# Tuning a two-helix minibinder against a MarR family regulator

The starting design is a 63-residue minibinder whose two helices lie against a helix and the C-terminal tail of its target, a DNA-binding MarR family transcriptional regulator from Alphaproteobacteria. Nothing here was measured: structures and binding effects alike are computed predictions.

Target sequence: MTPNHEAVTEESRFLSMAGYLLRRCHQIGVAIFLDECRASDLTPLQFSVLSALDGFGPMDQARIGGVAALDRTTIVVVLTKLEERGLITREPSDKDKRAKIVSITDTGRQILADVMPNVEESQRRLLGPLNVREQAQLIALLGKLAEANNRLSRAPHRLP

Starting design: SLEERIKYIKMILKQYLKMAAAVIKEDGGKLTEDTIKFLVEFFKNFKERAKEILEKAKEEEKQ

Binder residues Y16, M19, V23, F38 and F42 cover the target helix from V132 to A140. The binder's D27 and T35 make polar contacts with target R133, while its Y8 and R49 engage target E147. Y8 also rests on the tail, at target H157 and L159.

Each candidate is built from the reference, the best design so far, and compared with it. Residues numbered above 63 always belong to the target.

## F42→T / E52→V

Binder F42 covers target A136 and A140, while E52 only grazes E147 and A148. What happens when they become threonine and valine?

The candidate is expected to be a weaker binder, so the starting design remains the reference. It cannot be placed reliably on the target. Threonine may be too small to cover the alanines, and both new residues are β-branched, which tends to destabilize helices.

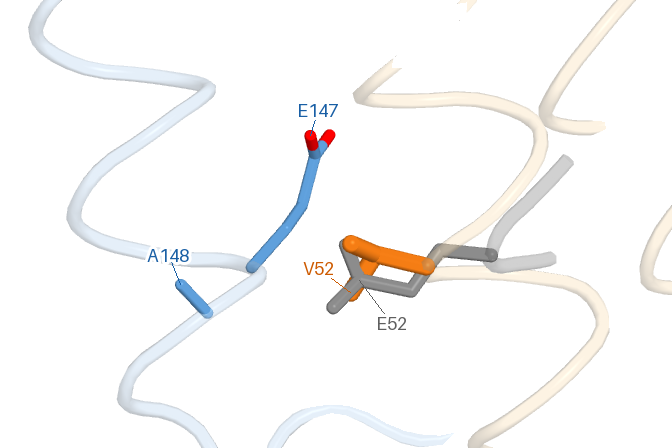
E52→V beside target E147 and A148, with the old side chain gray, the new one orange and target residues blue. These views use one predicted model apiece and draw its polar contacts as dashes; a bond that most other predictions lack is treated as absent in the text.

## V23→L / E26→F

Binder V23 sits against target V132 and R133, and E26 also meets V132. How do leucine and phenylalanine fare here?

This pair is expected to reduce affinity and is dropped. No dependable binding arrangement emerges, so crowding around target V132 is only a possible explanation.

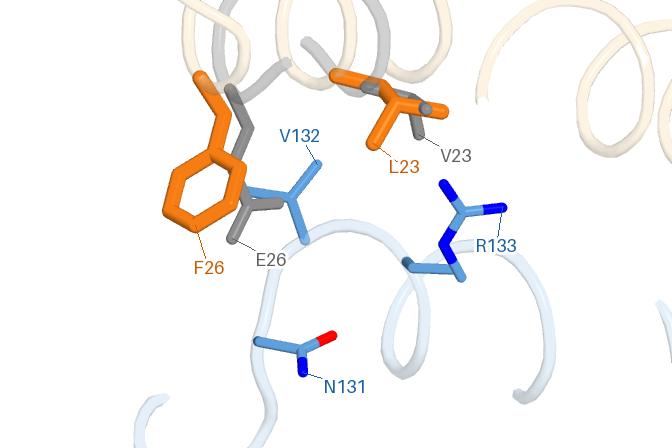
V23→L and E26→F near target N131, V132 and R133.

## R5→M / D27→L

Binder R5 brushes target L159, and D27 forms a salt bridge with R133. What follows from making both nonpolar?

Affinity is expected to stay about the same, and the reference is kept. M5 settles on target L159, and binder K56 reaches H157 and L159. However, L27 gives up the salt bridge, and Y8 loses its hydrogen bond to target E147. The gains and losses plausibly cancel.

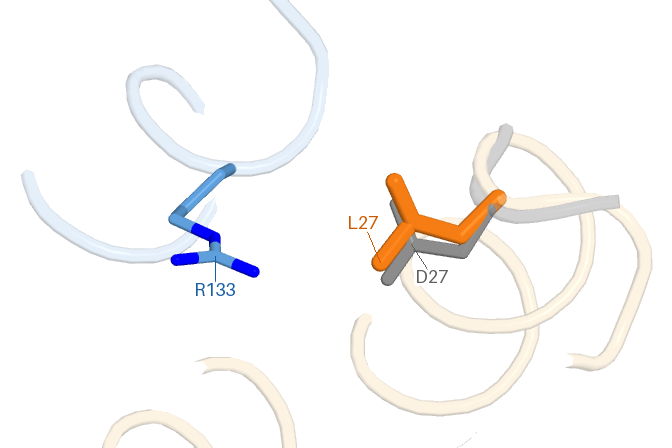
D27→L beside target R133.

## E4→A / K56→R

Binder E4 scarcely reaches target L159 and P160, and K56 has no lasting partner. What do alanine and arginine change?

Together they are expected to enhance affinity greatly, and this candidate becomes the reference. Binder R56 forms a salt bridge with target E147, lies against N150 and hydrogen-bonds to H157. A4 fits against target F56 and P160, while binder S1 gains a backbone hydrogen bond to P160 and E60 meets R158. Arginine's broad guanidinium group probably ties the target's helix and tail together, and alanine may let the tail approach, though their shares cannot be separated.

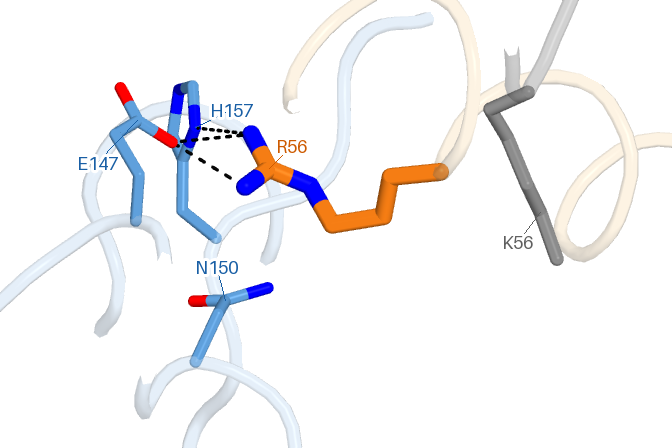
K56→R with target E147, N150 and H157.

## Y16→W / N45→V

Binder Y16 lightly touches target I139 and A140, and N45 hydrogen-bonds to the A140 backbone. Do tryptophan and valine suit this patch?

A weaker binder is expected, and the reference stands. Both new residues contact target A140, but valine's side chain cannot make the hydrogen bond. That loss may contribute, as may binder E52 now lying near the like-charged E147.

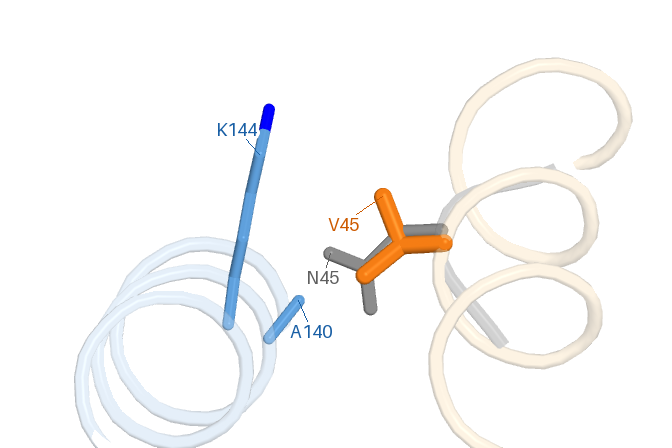
N45→V near target A140 and K144.

## Y8→S / V23→Q

Binder Y8 leans on target H157 and L159, and V23 on V132 and R133. What is the effect of serine and glutamine?

The substitutions are expected to reduce affinity sharply and are discarded. With no trustworthy placement, there are no new contacts to inspect. Removing an aromatic ring at one end of the interface and a compact nonpolar group at the other could loosen both.

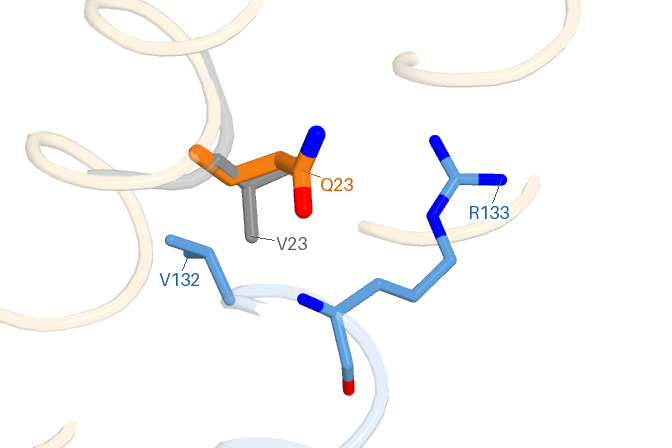
V23→Q beside target V132 and R133.

## Y16→M / F38→N

Binder Y16 skims target I139 and A140, whereas F38 spans R133, A136 and Q137. How do methionine and asparagine compare?

This candidate is expected to be a much weaker binder, leaving the reference unchanged. M16 finds no stable contact, and N38 reaches only target R133. The hydrogen bonds from binder S1 and N45 to the target backbone also disappear. Losing the phenylalanine's broad coverage is a likely cause, although M16 may share responsibility.

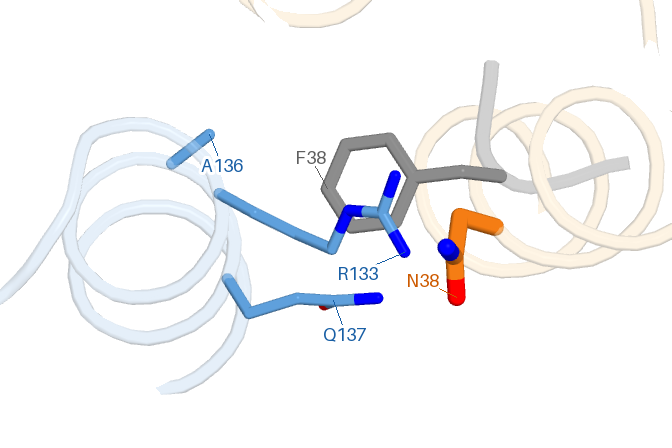
F38→N with target R133, A136 and Q137.

## A4→F / R56→A

Binder A4 touches target F56 and P160, while binder R56 links E147, N150 and H157. What if the first grows and the second shrinks?

The exchange is expected to reduce affinity and is not kept. F4 meets the same partners as alanine did, A56 holds nothing steadily, and binder E60 leaves target R158. The ring apparently cannot make up for the arginine's network.

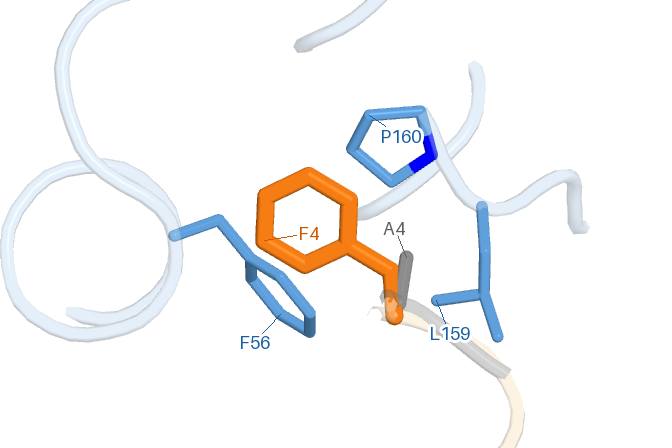
A4→F near target F56, L159 and P160.

## V23→W / E59→W

Binder V23 contacts target V132 and R133, and E59 has no regular contact. What does a tryptophan at each position do?

Expected affinity falls steeply, so the reference stays. W59 reaches target R151, P156 and R158, but W23 loses V132, and binder T35 loses its hydrogen bond to R133. A bulky ring at position 23 may disturb the fit around R133 by more than the added surface repays.

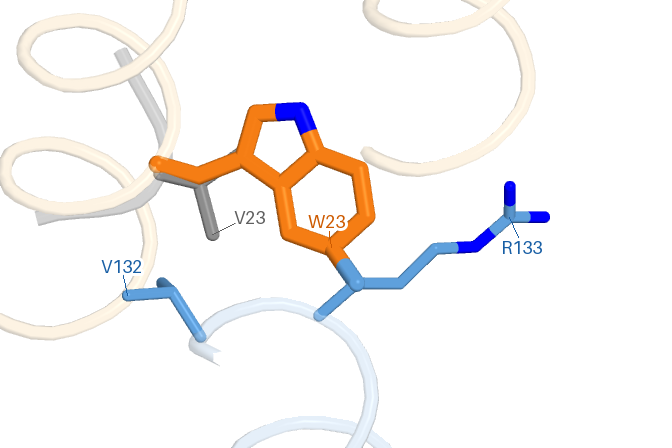
V23→W beside target V132 and R133.

## M19→L / I36→R

Binder M19 lies on target A136 and I139, while I36 makes no sustained contact. How does the design respond to leucine and arginine?

It is expected to be a stronger binder, and both substitutions enter the reference. The contacts do not explain why: L19 keeps the same partners and R36 gains none. Leucine's lower flexibility or a more polar outer surface might help.

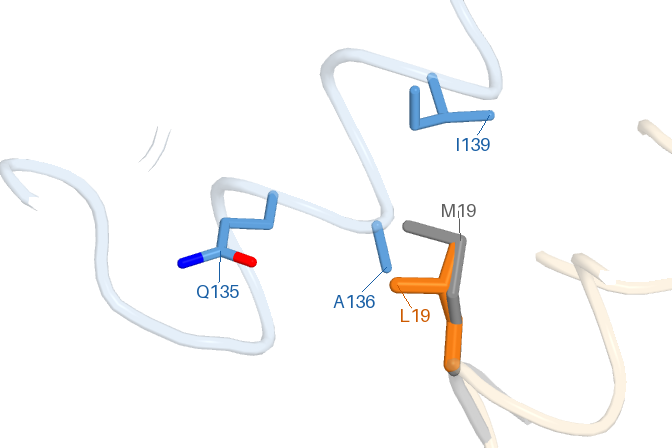
M19→L with target Q135, A136 and I139.

## K7→W / D27→Y

Binder K7 hydrogen-bonds to the backbone of target G55 and touches target F56, while D27 pairs with R133. What comes of replacing both charges with aromatic rings?

A far weaker binder is expected, and neither change is retained. W7 keeps only the F56 contact, Y27 hardly reaches R133, and binder V23 slips off R133 too. Since the D27→L candidate lost the same salt bridge with little net effect, the rings' bulk or the missing K7 hydrogen bond may matter here.

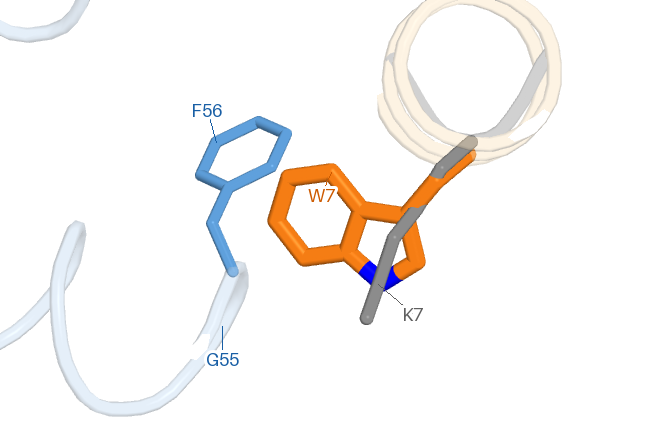
K7→W beside target G55 and F56.

## F38→Q / R49→N

Binder F38 covers target R133, A136 and Q137, and R49 crosses G143 to form a salt bridge with E147. How do neutral amides perform in their place?

They are expected to reduce affinity substantially, and the reference holds. Q38 hydrogen-bonds to target R133 but leaves A136 and Q137, while N49 touches E147 without pairing charges. New hydrogen bonds seem a poor trade for nonpolar coverage and a salt bridge.

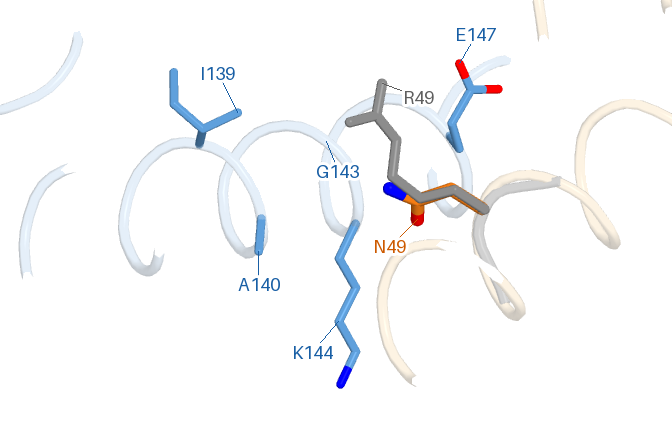
R49→N among target I139, A140, G143, K144 and E147.

## R5→Y / E52→L

In the reference, binder R5 rests on target L159 and E52 on E147. What do tyrosine and leucine bring?

The pair is expected to enhance affinity, giving a new reference. Y5 both lies against target L159 and hydrogen-bonds to its backbone, and L52 covers E147 and A148. Binder A4 shifts from target F56 and P160 to L159, and K7 no longer rests on F56. A firmer hold on the tail and removal of a negative charge beside E147 could both contribute.

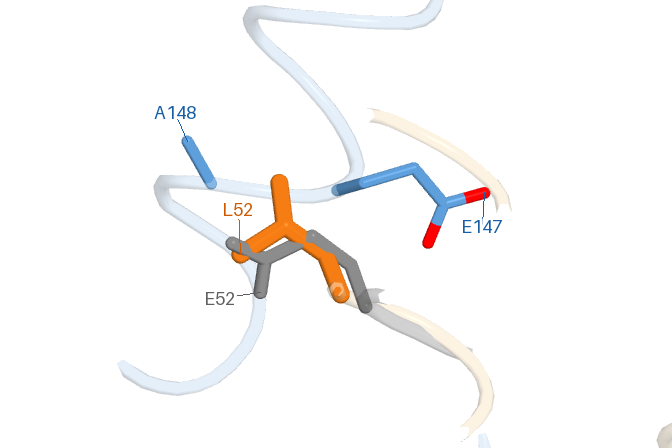
E52→L beside target E147 and A148.

## F38→Y / I53→K

Binder F38 lies across target R133, A136 and Q137, and I53 touches E147. What results from adding a hydroxyl at one site and a positive charge at the other?

The candidate is expected to be a much weaker binder and is set aside. Y38 hydrogen-bonds to the target's R133 backbone but loses A136 and Q137. K53 gains a salt bridge to E147 and a hydrogen bond to H157, yet binder S1 releases P160 and A4 releases L159. The new polar contacts may come at the expense of the existing fit.

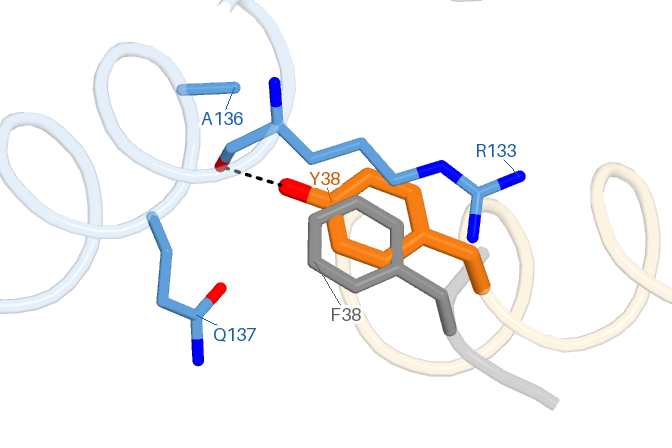
F38→Y with target R133, A136 and Q137.

## A4→D / Q15→R

Binder A4 sits on target L159, and Q15 just reaches I139. How do charged residues fare at these positions?

Reduced affinity is expected, so the reference is unchanged. D4 touches target F56, L159 and P160, but binder S1 loses a hydrogen bond to P160, and R15 remains peripheral. Placing a carboxylate among nonpolar side chains probably carries a cost in lost hydration.

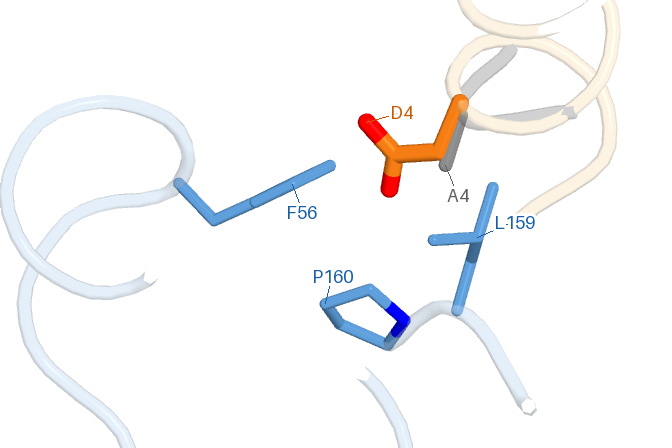
A4→D near target F56, L159 and P160.

## R49→Q / R56→G

Binder R49 and R56 each form a salt bridge with target E147, with R49 also meeting G143 and R56 meeting N150 and H157. What happens with glutamine and glycine?

These substitutions are expected to give a weaker binder and are not adopted. Q49 contacts target G143 and E147 without a charge, G56 has no steady partner, and binder N45 loses its hydrogen bond to A140. The missing salt bridges are a likely cause, and glycine may also loosen the helix.

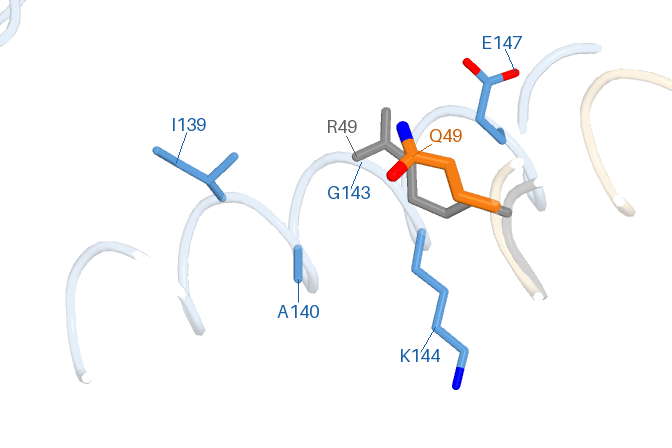
R49→Q among target I139, A140, G143, K144 and E147.

## E4→A / R5→Y / M19→L / I36→R / E52→L / K56→R

The best design carries these six substitutions. Its interface is modelled with confidence, and it is expected to be a much stronger binder than the starting design.

Final sequence: SLEAYIKYIKMILKQYLKLAAAVIKEDGGKLTEDTRKFLVEFFKNFKERAKLILERAKEEEKQ

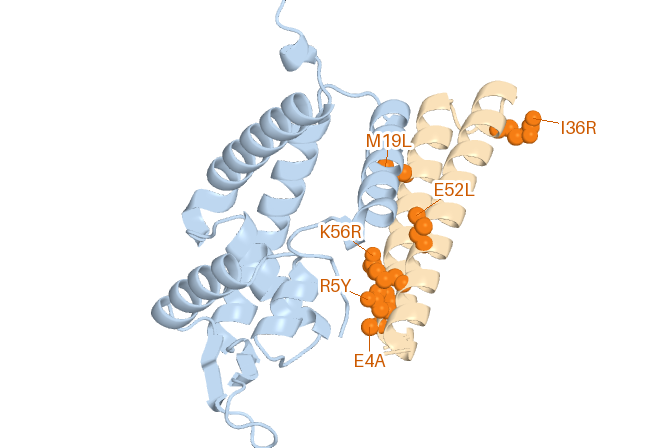
The final complex, with the target pale blue, the binder pale orange and the side chains that differ from the start as orange spheres.

## What this target wants from a binder

Because substitutions came in pairs, preferences at single positions are inferences. Along the target helix from V132 to A140, the predictions favor closely fitted nonpolar binder side chains: leucine at 19, compact valine at 23 and phenylalanine at 38 and 42. Polar contacts border this patch, with binder D27 and T35 holding target R133 and N45 bonding to the A140 backbone.

Around target E147, the predictions favor arginines at binder positions 49 and 56, with leucine in place of an acid at 52. Against the target's tail, they favor a small residue at 4, tyrosines at 5 and 8, and an S1 that stays hydrogen-bonded to P160.

They disfavor larger residues at binder position 23, polar replacements for F38 (even tyrosine), an acid at 4, aromatic rings at 7 and 27 together, and removal of the arginines that reach E147. Added contacts tend not to raise predicted affinity when they displace this existing fit.